The binder covers a surface of ComA operon protein 2 made up of the extended N-terminal tail, an exposed strand with the loop that follows it, and the end of a helix with its adjoining turn. All structures and outcomes here are computed, so each change in binding is a prediction rather than a measurement.

Target: MEIDPKNFPRDGFLELLGVEVIDLTPERCEVRLEINDTHHQPYGIVHGGVYCTLAESAASVGAVMAIGGKPAVGMSNHTDFLRSMREGTITAVATPIHVGRSSQLWEVDMTDQEGRKVAQSKVRLFNLPDGVAD

Starting binder, 79 residues: SKTVVVFVLLEDGRHFLLRLKVDVVVGKPSEQSVSVDIDDLRVTVTVTVDEDGNVTAVDVEVDGGVPLRRQSYAVWPND

Here is the predicted structure of the unmutated complex.
Amino acid sequence: MEIDPKNFPRDGFLELLGVEVIDLTPERCEVRLEINDTHHQPYGIVHGGVYCTLAESAASVGAVMAIGGKPAVGMSNHTDFLRSMREGTITAVATPIHVGRSSQLWEVDMTDQEGRKVAQSKVRLFNLPDGVAD
Amino acid sequence: SKTVVVFVLLEDGRHFLLRLKVDVVVGKPSEQSVSVDIDDLRVTVTVTVDEDGNVTAVDVEVDGGVPLRRQSYAVWPND
């Protein structure tokens, strides 16, 4: 048995924001963020970019897992902001809509600590060729 | 062989994805282990393969003072 010498690189941006990967299977990625002052836009609510980042991250981690740990890159992120937040916890759950040979489409549902929907995204990714046809 | 991807979550919030190439021979059950050093930790993964060539268990041990919070894995039939 051999370990692939390429561990998945650590995501420094997720670490900077305090995003945790809570659960991961080929069909689901759950990430979580405890809101602090660094997440706020100037008027004191959570910056829209935080939701975009959570969606991108959950979908990207899920997409890599879904294709056997091979690299995939984000190509588009469409995020709807449905409810503002100031504090609490954001949970983002990514599930696949389509996992194809060359591309993937994932849906990300984001909820607050009370289970209320705060954002929703669709994220498209391309599966990078690793010099090997799928 | 088979590809196994292991998700590891530690109690301190760190996570890892480990991609393994597991040797499979139908009719020859096995228990295979590999160790890797990650940061200040030694991570040992043990994979159990049954007589039919199926992966039936994956066990992760982490030595370095930070306990495992969660593990999961998935298996692909091609390397």
């Amino acid at each position: 048995m051999e370990i692939d010498p390429k561990n998945f690189p650590r995501d420094g941006f997720l670490e900077l924001l305090g995003v945790e990967v809570i659960d991961l299977t080929p069909e689901r990625c759950e990430v979580r963020l405890e809101i602090n002052d660094t997440h706020h836009q100037p008027y004191g609510i959570v910056h829209g970019g935080v939701y975009c980042t959570l969606a991108e991250s959950a979908a990207s981690v899920g997409a890599v897992m879904a294709i056997g740990g091979k690299p995939a890159v984000g190509m588009s992120n469409h995020t709807d902001f449905l409810r503002s937040m100031r504090e609490g916890t954001i949970t983002a759950v990514a599930t696949p809509i389509h996992v194809g040979r060359s591309s993937q489409l994932w849906e990300v549902d984001m909820t607050d600590q009370e289970g209320r929907k705060v954002a929703q995204s669709k994220v498209r990714l391309f599966n990078l060729p690793d010099g090997v046809a799928d | 062989s088979k590809t196994v991807v292991v998700f590891v979550l530690l109690e301190d919030g760190r996570h890892f994805l480990l991609r393994l190439k597991v040797d499979v021979v139908v009719g020859k059950p096995s228990e295979q282990s590999v160790s890797v050093d990650i940061d200040d930790l030694r991570v040992t993964v043990t994979v159990t393969v049954d007589e039919d060539g199926n992966v039936t268990a994956v066990d992760v041990e982490v030595d370095g003072g930070v306990p495992l919070r969660r593990q999961s894995y998935a298996v692909w039939p091609n390397d």

The binder's second strand pairs with the target's tail, while its first and sixth strands lie across the target's strand and helix end. Edits always refer to the binder. Each step is compared with the baseline, the best design up to that point.

The first step is R19L/R70W. Binder Arg19 pairs its backbone with target Asp4, forms a salt bridge to it and hydrogen-bonds to the backbone of target Gly68. Binder Arg70 forms a salt bridge with target Asp23. Predicted binding is greatly reduced, and the edits are dropped. The complex is too uncertain to read new contacts from. Neither replacement can form a salt bridge, a plausible cause, but their effects cannot be separated.

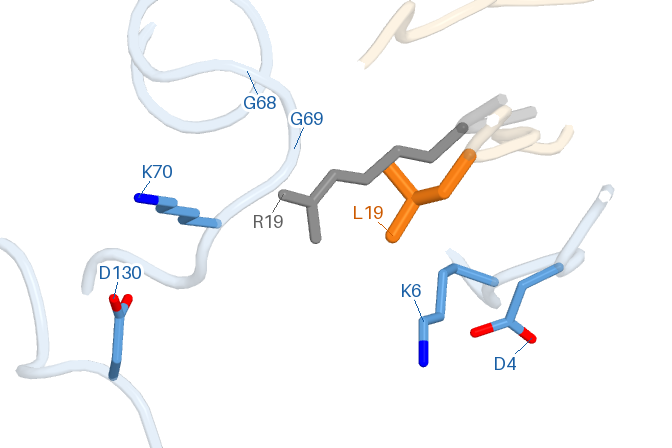
R19L near target Asp4, Gly68, Gly69 and Lys70, with the old side chain gray, the new one orange and target residues blue. Throughout, dashed lines are the polar contacts of just the one model drawn; the text goes by what most predictions agree on, which may be fewer bonds.

Next comes L17K/V45M. Binder Leu17 rests against target Phe8 and Leu24, and Val45 only grazes target Met1. The pair sharply reduces predicted binding and is discarded. Lys17 keeps the same neighbors, and Met45 brushes target Met1 and Ile3. A charge placed among hydrophobic residues is the likelier problem, although the bulkier methionine may contribute.

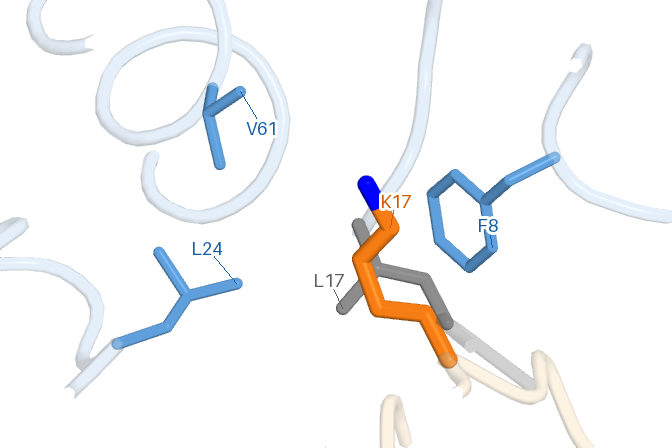
L17K with target Phe8, Leu24 and Val61.

In F7W/D39E/V47F, binder Phe7 starts out lying along the target strand from Val21 to Leu24, Asp39 pairs with target Arg10, and Val47 touches target Met1. Predicted binding is essentially unchanged, so the baseline stays. Trp7 loses target Ile22, and neither Glu39 nor Phe47 holds a steady contact. New packing of binder His15 on target Phe8 and binder Val36 on target Pro5 may offset the losses.

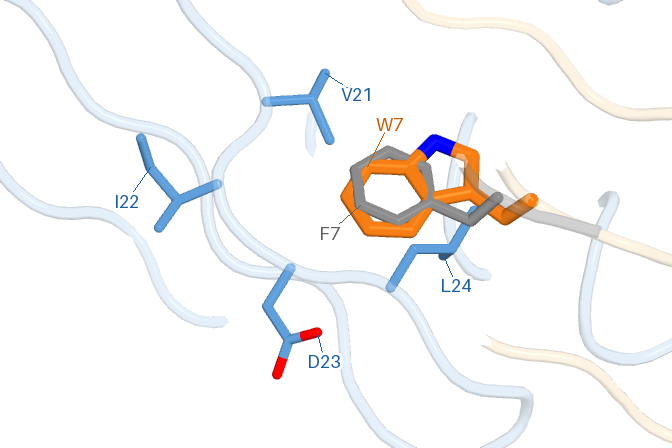
F7W beside target Val21, Ile22, Asp23 and Leu24.

K21R/W76T alters binder Lys21, whose backbone pairs with target Glu2, and Trp76, which covers target Pro26 and the helix end from Met65 to Gly68. Predicted binding is reduced, and the pair is not kept. Arg21 preserves the backbone bond, but Thr76 hardly reaches target Gly68. Threonine is probably too small to cover this patch.

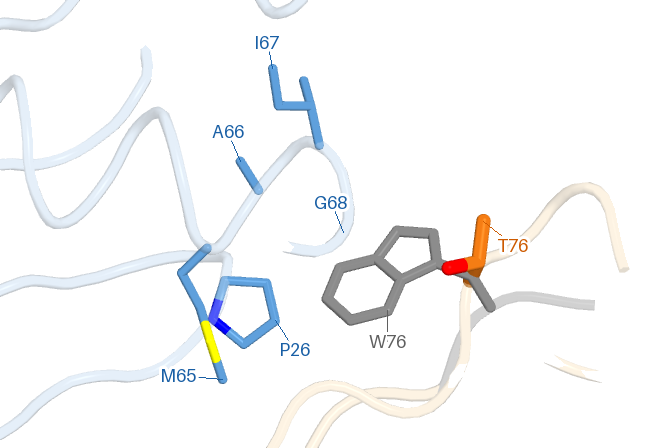
W76T with target Pro26 and Met65 through Gly68.

W76F replaces the same tryptophan over the helix end, this time alone. Predicted binding is improved, and Phe76 enters the baseline. It touches only target Ala66 and Gly68. The narrower footprint does not explain the gain, though a compact ring may sit more comfortably against these small residues.

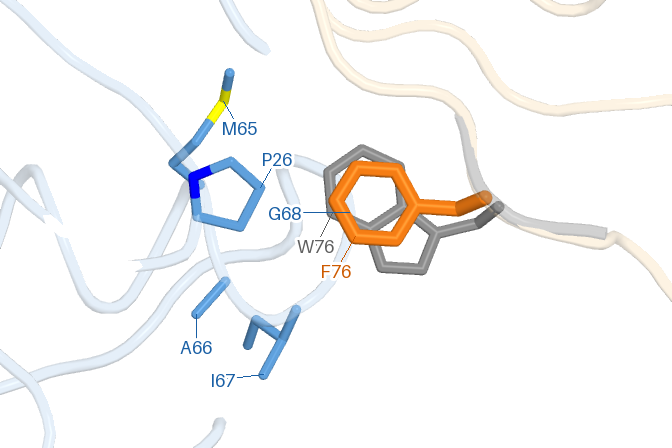
W76F with target Pro26 and Met65 through Gly68.

K21R by itself again changes the binder residue paired with target Glu2. It leaves predicted binding about the same and is set aside. The backbone bond persists, and binder Arg19 gains one to target Asn7. This suggests that W76T caused the earlier paired loss.

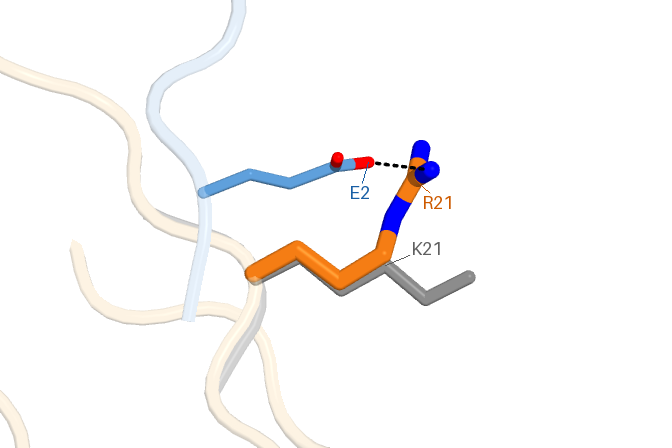
K21R next to target Glu2.

R14Y changes a second-strand binder residue with no steady target contact. Predicted binding is reduced, so Arg14 stays. Tyr14 makes no lasting contact either, but binder Phe7 loses target Ile22 and binder Arg19 loses its bond to target Gly68. The effect seems indirect, perhaps a shift in how the sheet sits.

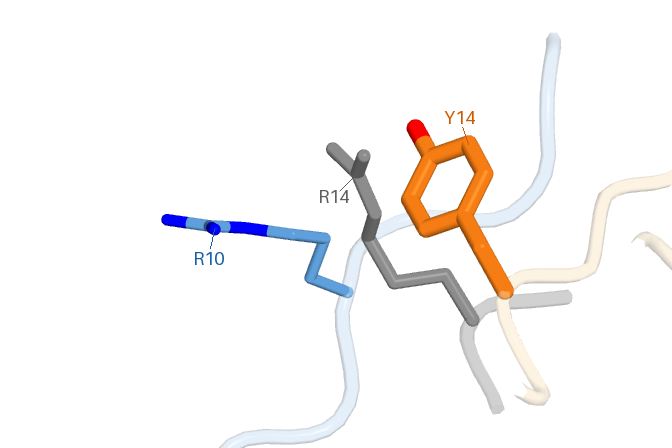
R14Y with target Arg10.

L68I edits a binder loop residue that also lacks a steady target contact. There is no appreciable change in predicted binding, and the baseline stands. Ile68 likewise stays clear of the target, which fits a neutral exchange of similar side chains.

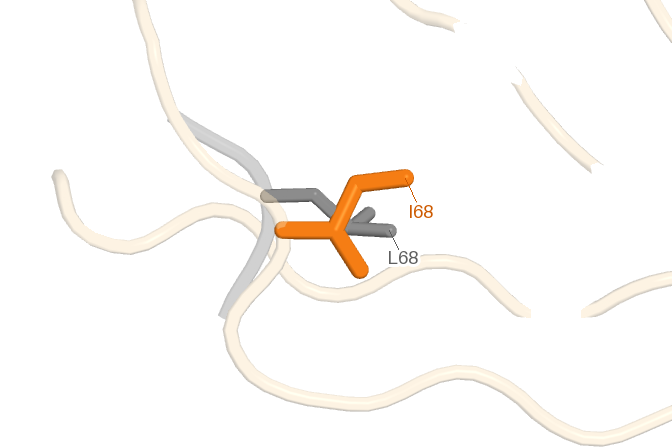
L68I, with no target residue close enough to be drawn.

L9S/H15W involves neighboring binder strands, where Leu9 touches target Ile22 and His15 touches target Val21. This step improves predicted binding, and both edits are carried forward. Ser9 hydrogen-bonds to the backbone of target Val21, while Trp15 spreads across target Phe8, Val21 and Val61. The large ring plausibly fills a hydrophobic patch as the small hydroxyl satisfies an exposed strand edge, but neither edit can be credited alone.

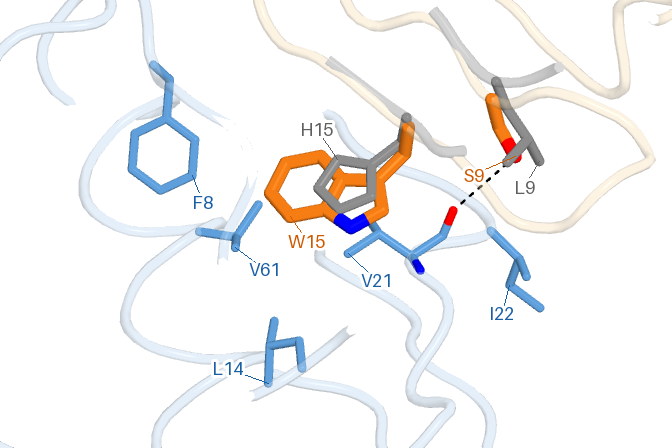
L9S and H15W among target Phe8, Leu14, Val21, Ile22 and Val61.

K21R/L68I/N78D combines the binder position paired with target Glu2 and two loop positions without steady target contacts. Predicted binding is improved, and all three join the baseline. Arg21 now adds a salt bridge to target Glu2, while Ile68 and Asp78 remain unengaged. Since K21R and L68I were each neutral earlier, the gain could come from that bridge in its new setting, from Asp78, or from the combination.

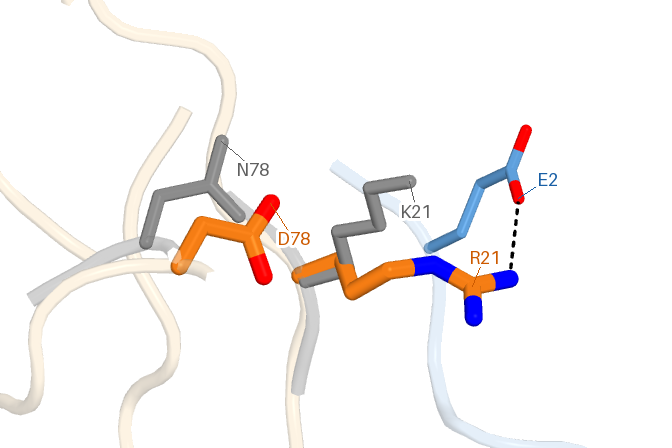
K21R and N78D, with target Glu2.

F7Y/R21Y changes the binder's ring on target Val21 to Leu24 and its arginine on target Glu2. A large reduction in predicted binding follows, and neither edit is kept. Tyr7 hydrogen-bonds to the backbone of target Val21, while binder Ser9 loses its bond there. Tyr21 reaches target Asp4 but gives up the Glu2 salt bridge, and binder Arg70 loses its bridge to target Asp23. The new hydroxyls may be displacing better interactions.

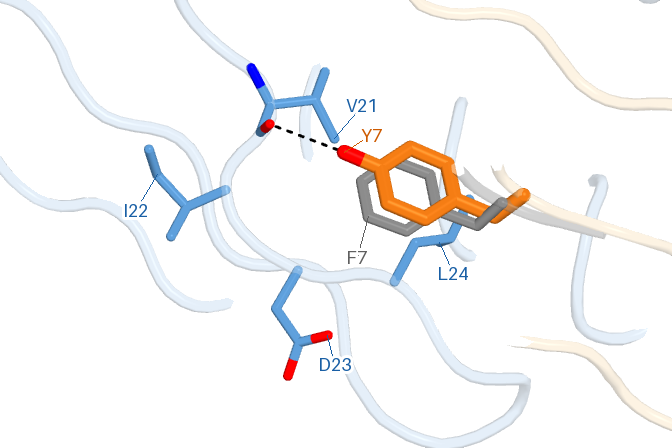
F7Y beside target Val21, Ile22, Asp23 and Leu24.

F7L/R19L replaces binder Phe7 on the target strand and binder Arg19, which links target Asp4 and Gly68. Predicted binding is again greatly reduced, and the baseline holds. No reliable binding arrangement emerges. Both steps containing R19L end this way, which points to Arg19 as an anchor, although it is never changed alone.

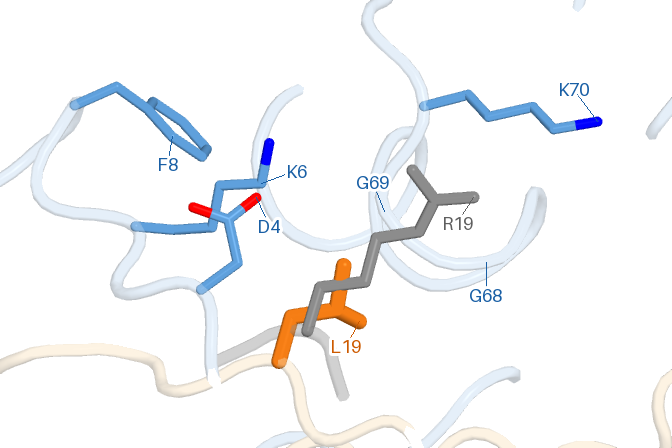
R19L near target Asp4, Phe8, Gly68, Gly69 and Lys70.

R70K/D79W edits two binder residues in salt bridges, Arg70 with target Asp23 and the terminal Asp79 with target Lys70. The result is improved predicted binding, and the pair is adopted. Binder Lys70 still lies against target Asp23, without the bridge. Trp79 settles on target Asp4, and binder Arg19 packs against target Lys70. Better packing around the tail may outweigh exposed ion pairs, though the edits are not tested separately.

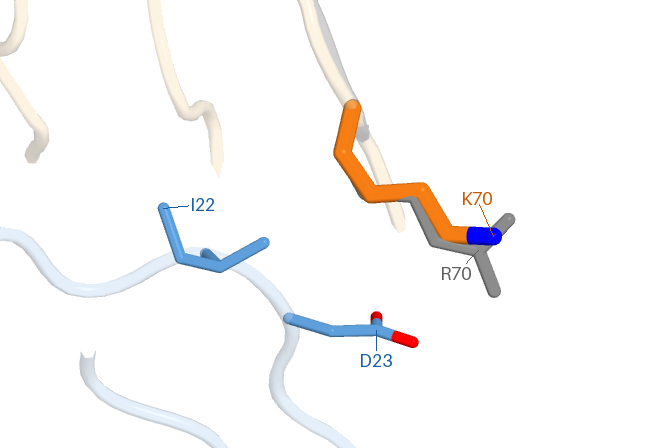
R70K beside target Ile22 and Asp23.

S33T changes a third-strand binder residue in glancing contact with target Met1. Predicted binding is effectively unchanged, and Ser33 remains. Threonine's contact is just as marginal, so its extra methyl apparently adds little.

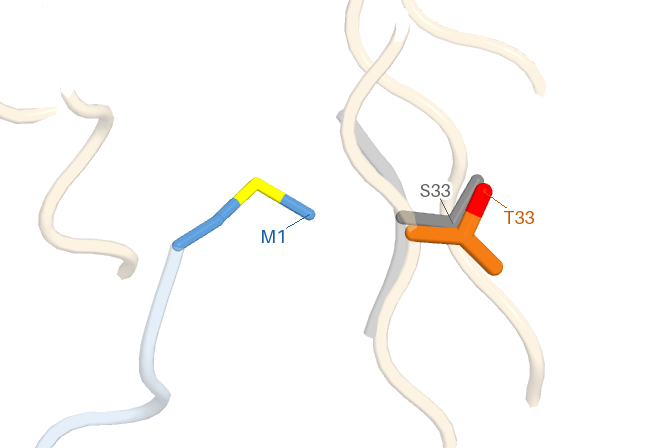
S33T near target Met1.

K70R/S72K/A74N runs along the binder's sixth strand, where Lys70 touches target Asp23, Ser72 hydrogen-bonds to the backbone of target Leu24, and Ala74 meets target Pro26. Together they greatly reduce predicted binding and are dropped. Arg70 and Lys72 both form salt bridges with target Asp23, but the serine's bond is gone. Asn74 extends to target Met65, and binder Phe76 shifts from target Ala66 to Met65. Since earlier baselines carried Arg70, crowding by the larger residues at 72 and 74 is the likelier cause.

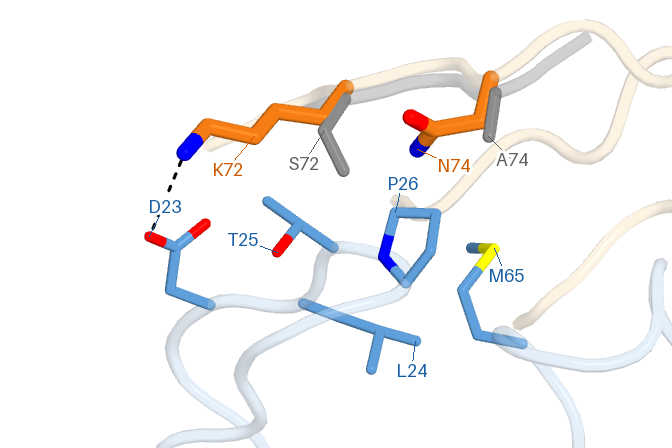
S72K and A74N with target Asp23 through Pro26 and Met65.

In G13Y/R69A, binder Gly13 begins barely in reach of target Glu20, while binder Arg69 forms a salt bridge with that glutamate, close to target Arg32. Predicted binding is reduced by a wide margin, so the baseline is retained. Tyr13 packs against target Glu20, Ala69 has no steady contact, and binder Ser9 loses its bond to target Val21. The missing charge partner, the added bulk, or both could be responsible.

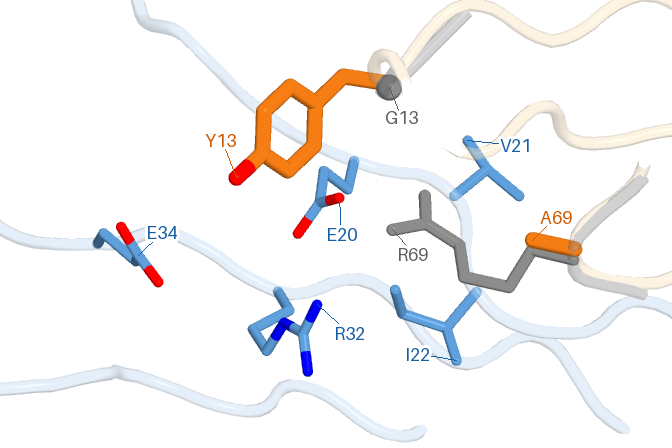
G13Y and R69A with target Glu20, Val21, Ile22, Arg32 and Glu34.

F76E replaces the binder ring resting on target Ala66 and Gly68. Predicted binding is greatly reduced, and Phe76 stays. Glu76 instead forms a salt bridge with target Lys70, while binder Arg19 loses its bond to target Gly68 and binder Arg21 its bridge to target Glu2. Alongside the threonine and tryptophan variants, this suggests the helix end prefers a nonpolar ring of moderate size.

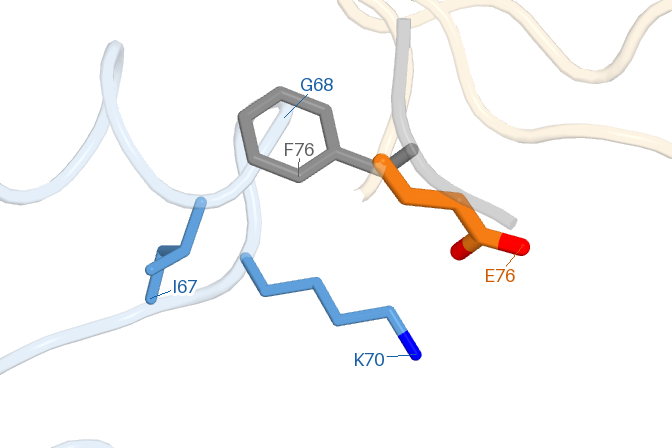
F76E with target Ile67, Gly68 and Lys70, the old binder laid onto the new pose.

F7W/K70H alters binder Phe7, along target Val21 to Leu24, and binder Lys70, against target Asp23. The step brings a large reduction in predicted binding and is not kept. Trp7 retains the same partners, but His70 leaves Asp23 and only skims target Ile22. Binder Ser9 also loses its bond to target Val21. Trp7 appeared in a neutral step before, so histidine is suspect, though the ring may fit less well now that Ser9 and Trp15 are present.

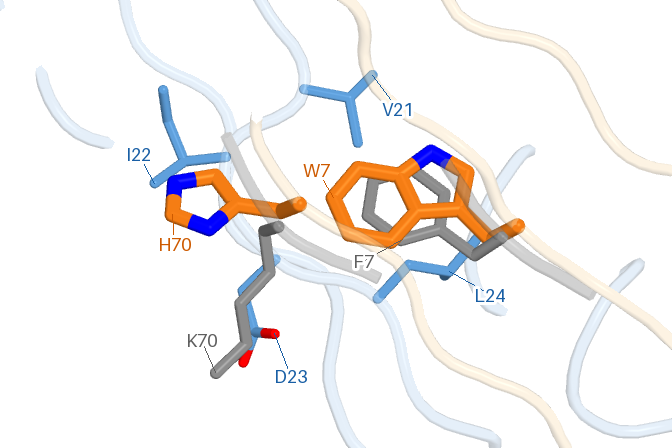
F7W and K70H beside target Val21, Ile22, Asp23 and Leu24.

R21D/Q32D/D39G changes binder Arg21, paired with target Glu2, Gln32, hydrogen-bonded to the backbone of target Met1, and Asp39, paired with target Arg10. Predicted binding is reduced, and the edits are discarded. Asp21 keeps the backbone pairing but puts like charges together. Asp32 and binder Asp23 no longer hydrogen-bond to target Met1, and Gly39 has no steady contact. Extra negative charge beside the acidic tail probably contributes.

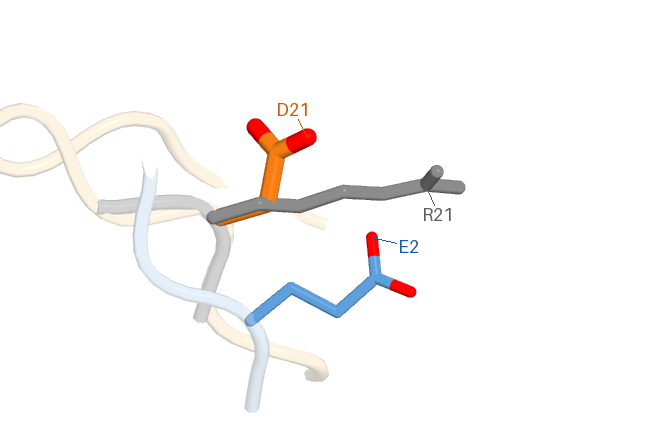
R21D next to target Glu2.

The best design is the baseline reached with R70K/D79W. It carries L9S/H15W/K21R/L68I/R70K/W76F/N78D/D79W, its modelled interface is confident, and its predicted binding is greatly improved over the start.

Final binder: SKTVVVFVSLEDGRWFLLRLRVDVVVGKPSEQSVSVDIDDLRVTVTVTVDEDGNVTAVDVEVDGGVPIRKQSYAVFPDW

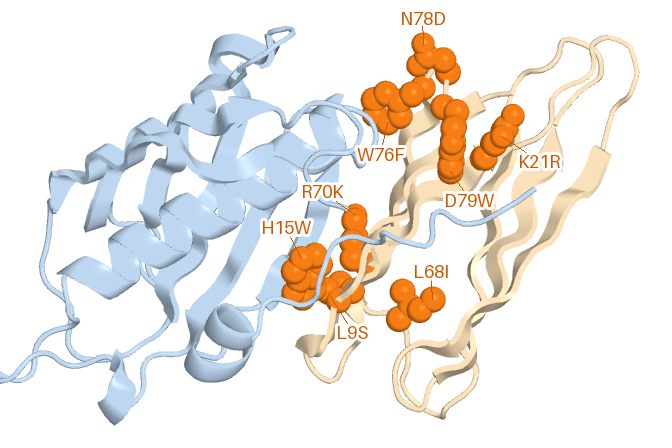
The final complex, with the target pale blue, the binder pale orange and side chains that differ from the start as orange spheres.

For this target, the predictions favor a binder strand paired with the N-terminal tail, with arginines at binder positions 19 and 21 facing target Asp4 and Glu2. Nonpolar binder residues at 20, 22, 34 and 36 cover target Met1 and Ile3, and Trp79 rests on target Asp4. Along the target strand, the favored binder has Phe7 for packing, Ser9 and Ser72 for hydrogen bonds to the backbone, and basic residues at 69 and 70 toward target Glu20 and Asp23. Binder Trp15 and Leu17 suit the hydrophobic patch around target Phe8, and binder Phe76, the clearest single-edit gain, suits the helix end.

The predictions disfavor a small polar or acidic residue at binder position 76 and tyrosine at 14. With less certainty, because those edits came in groups, they also disfavor losing Arg19 or Arg69, a charge at 17, acids facing the tail, and added bulk at 13, 72 or 74. New salt bridges do not appear to repay the loss of close packing or hydrogen bonds to the target's backbone.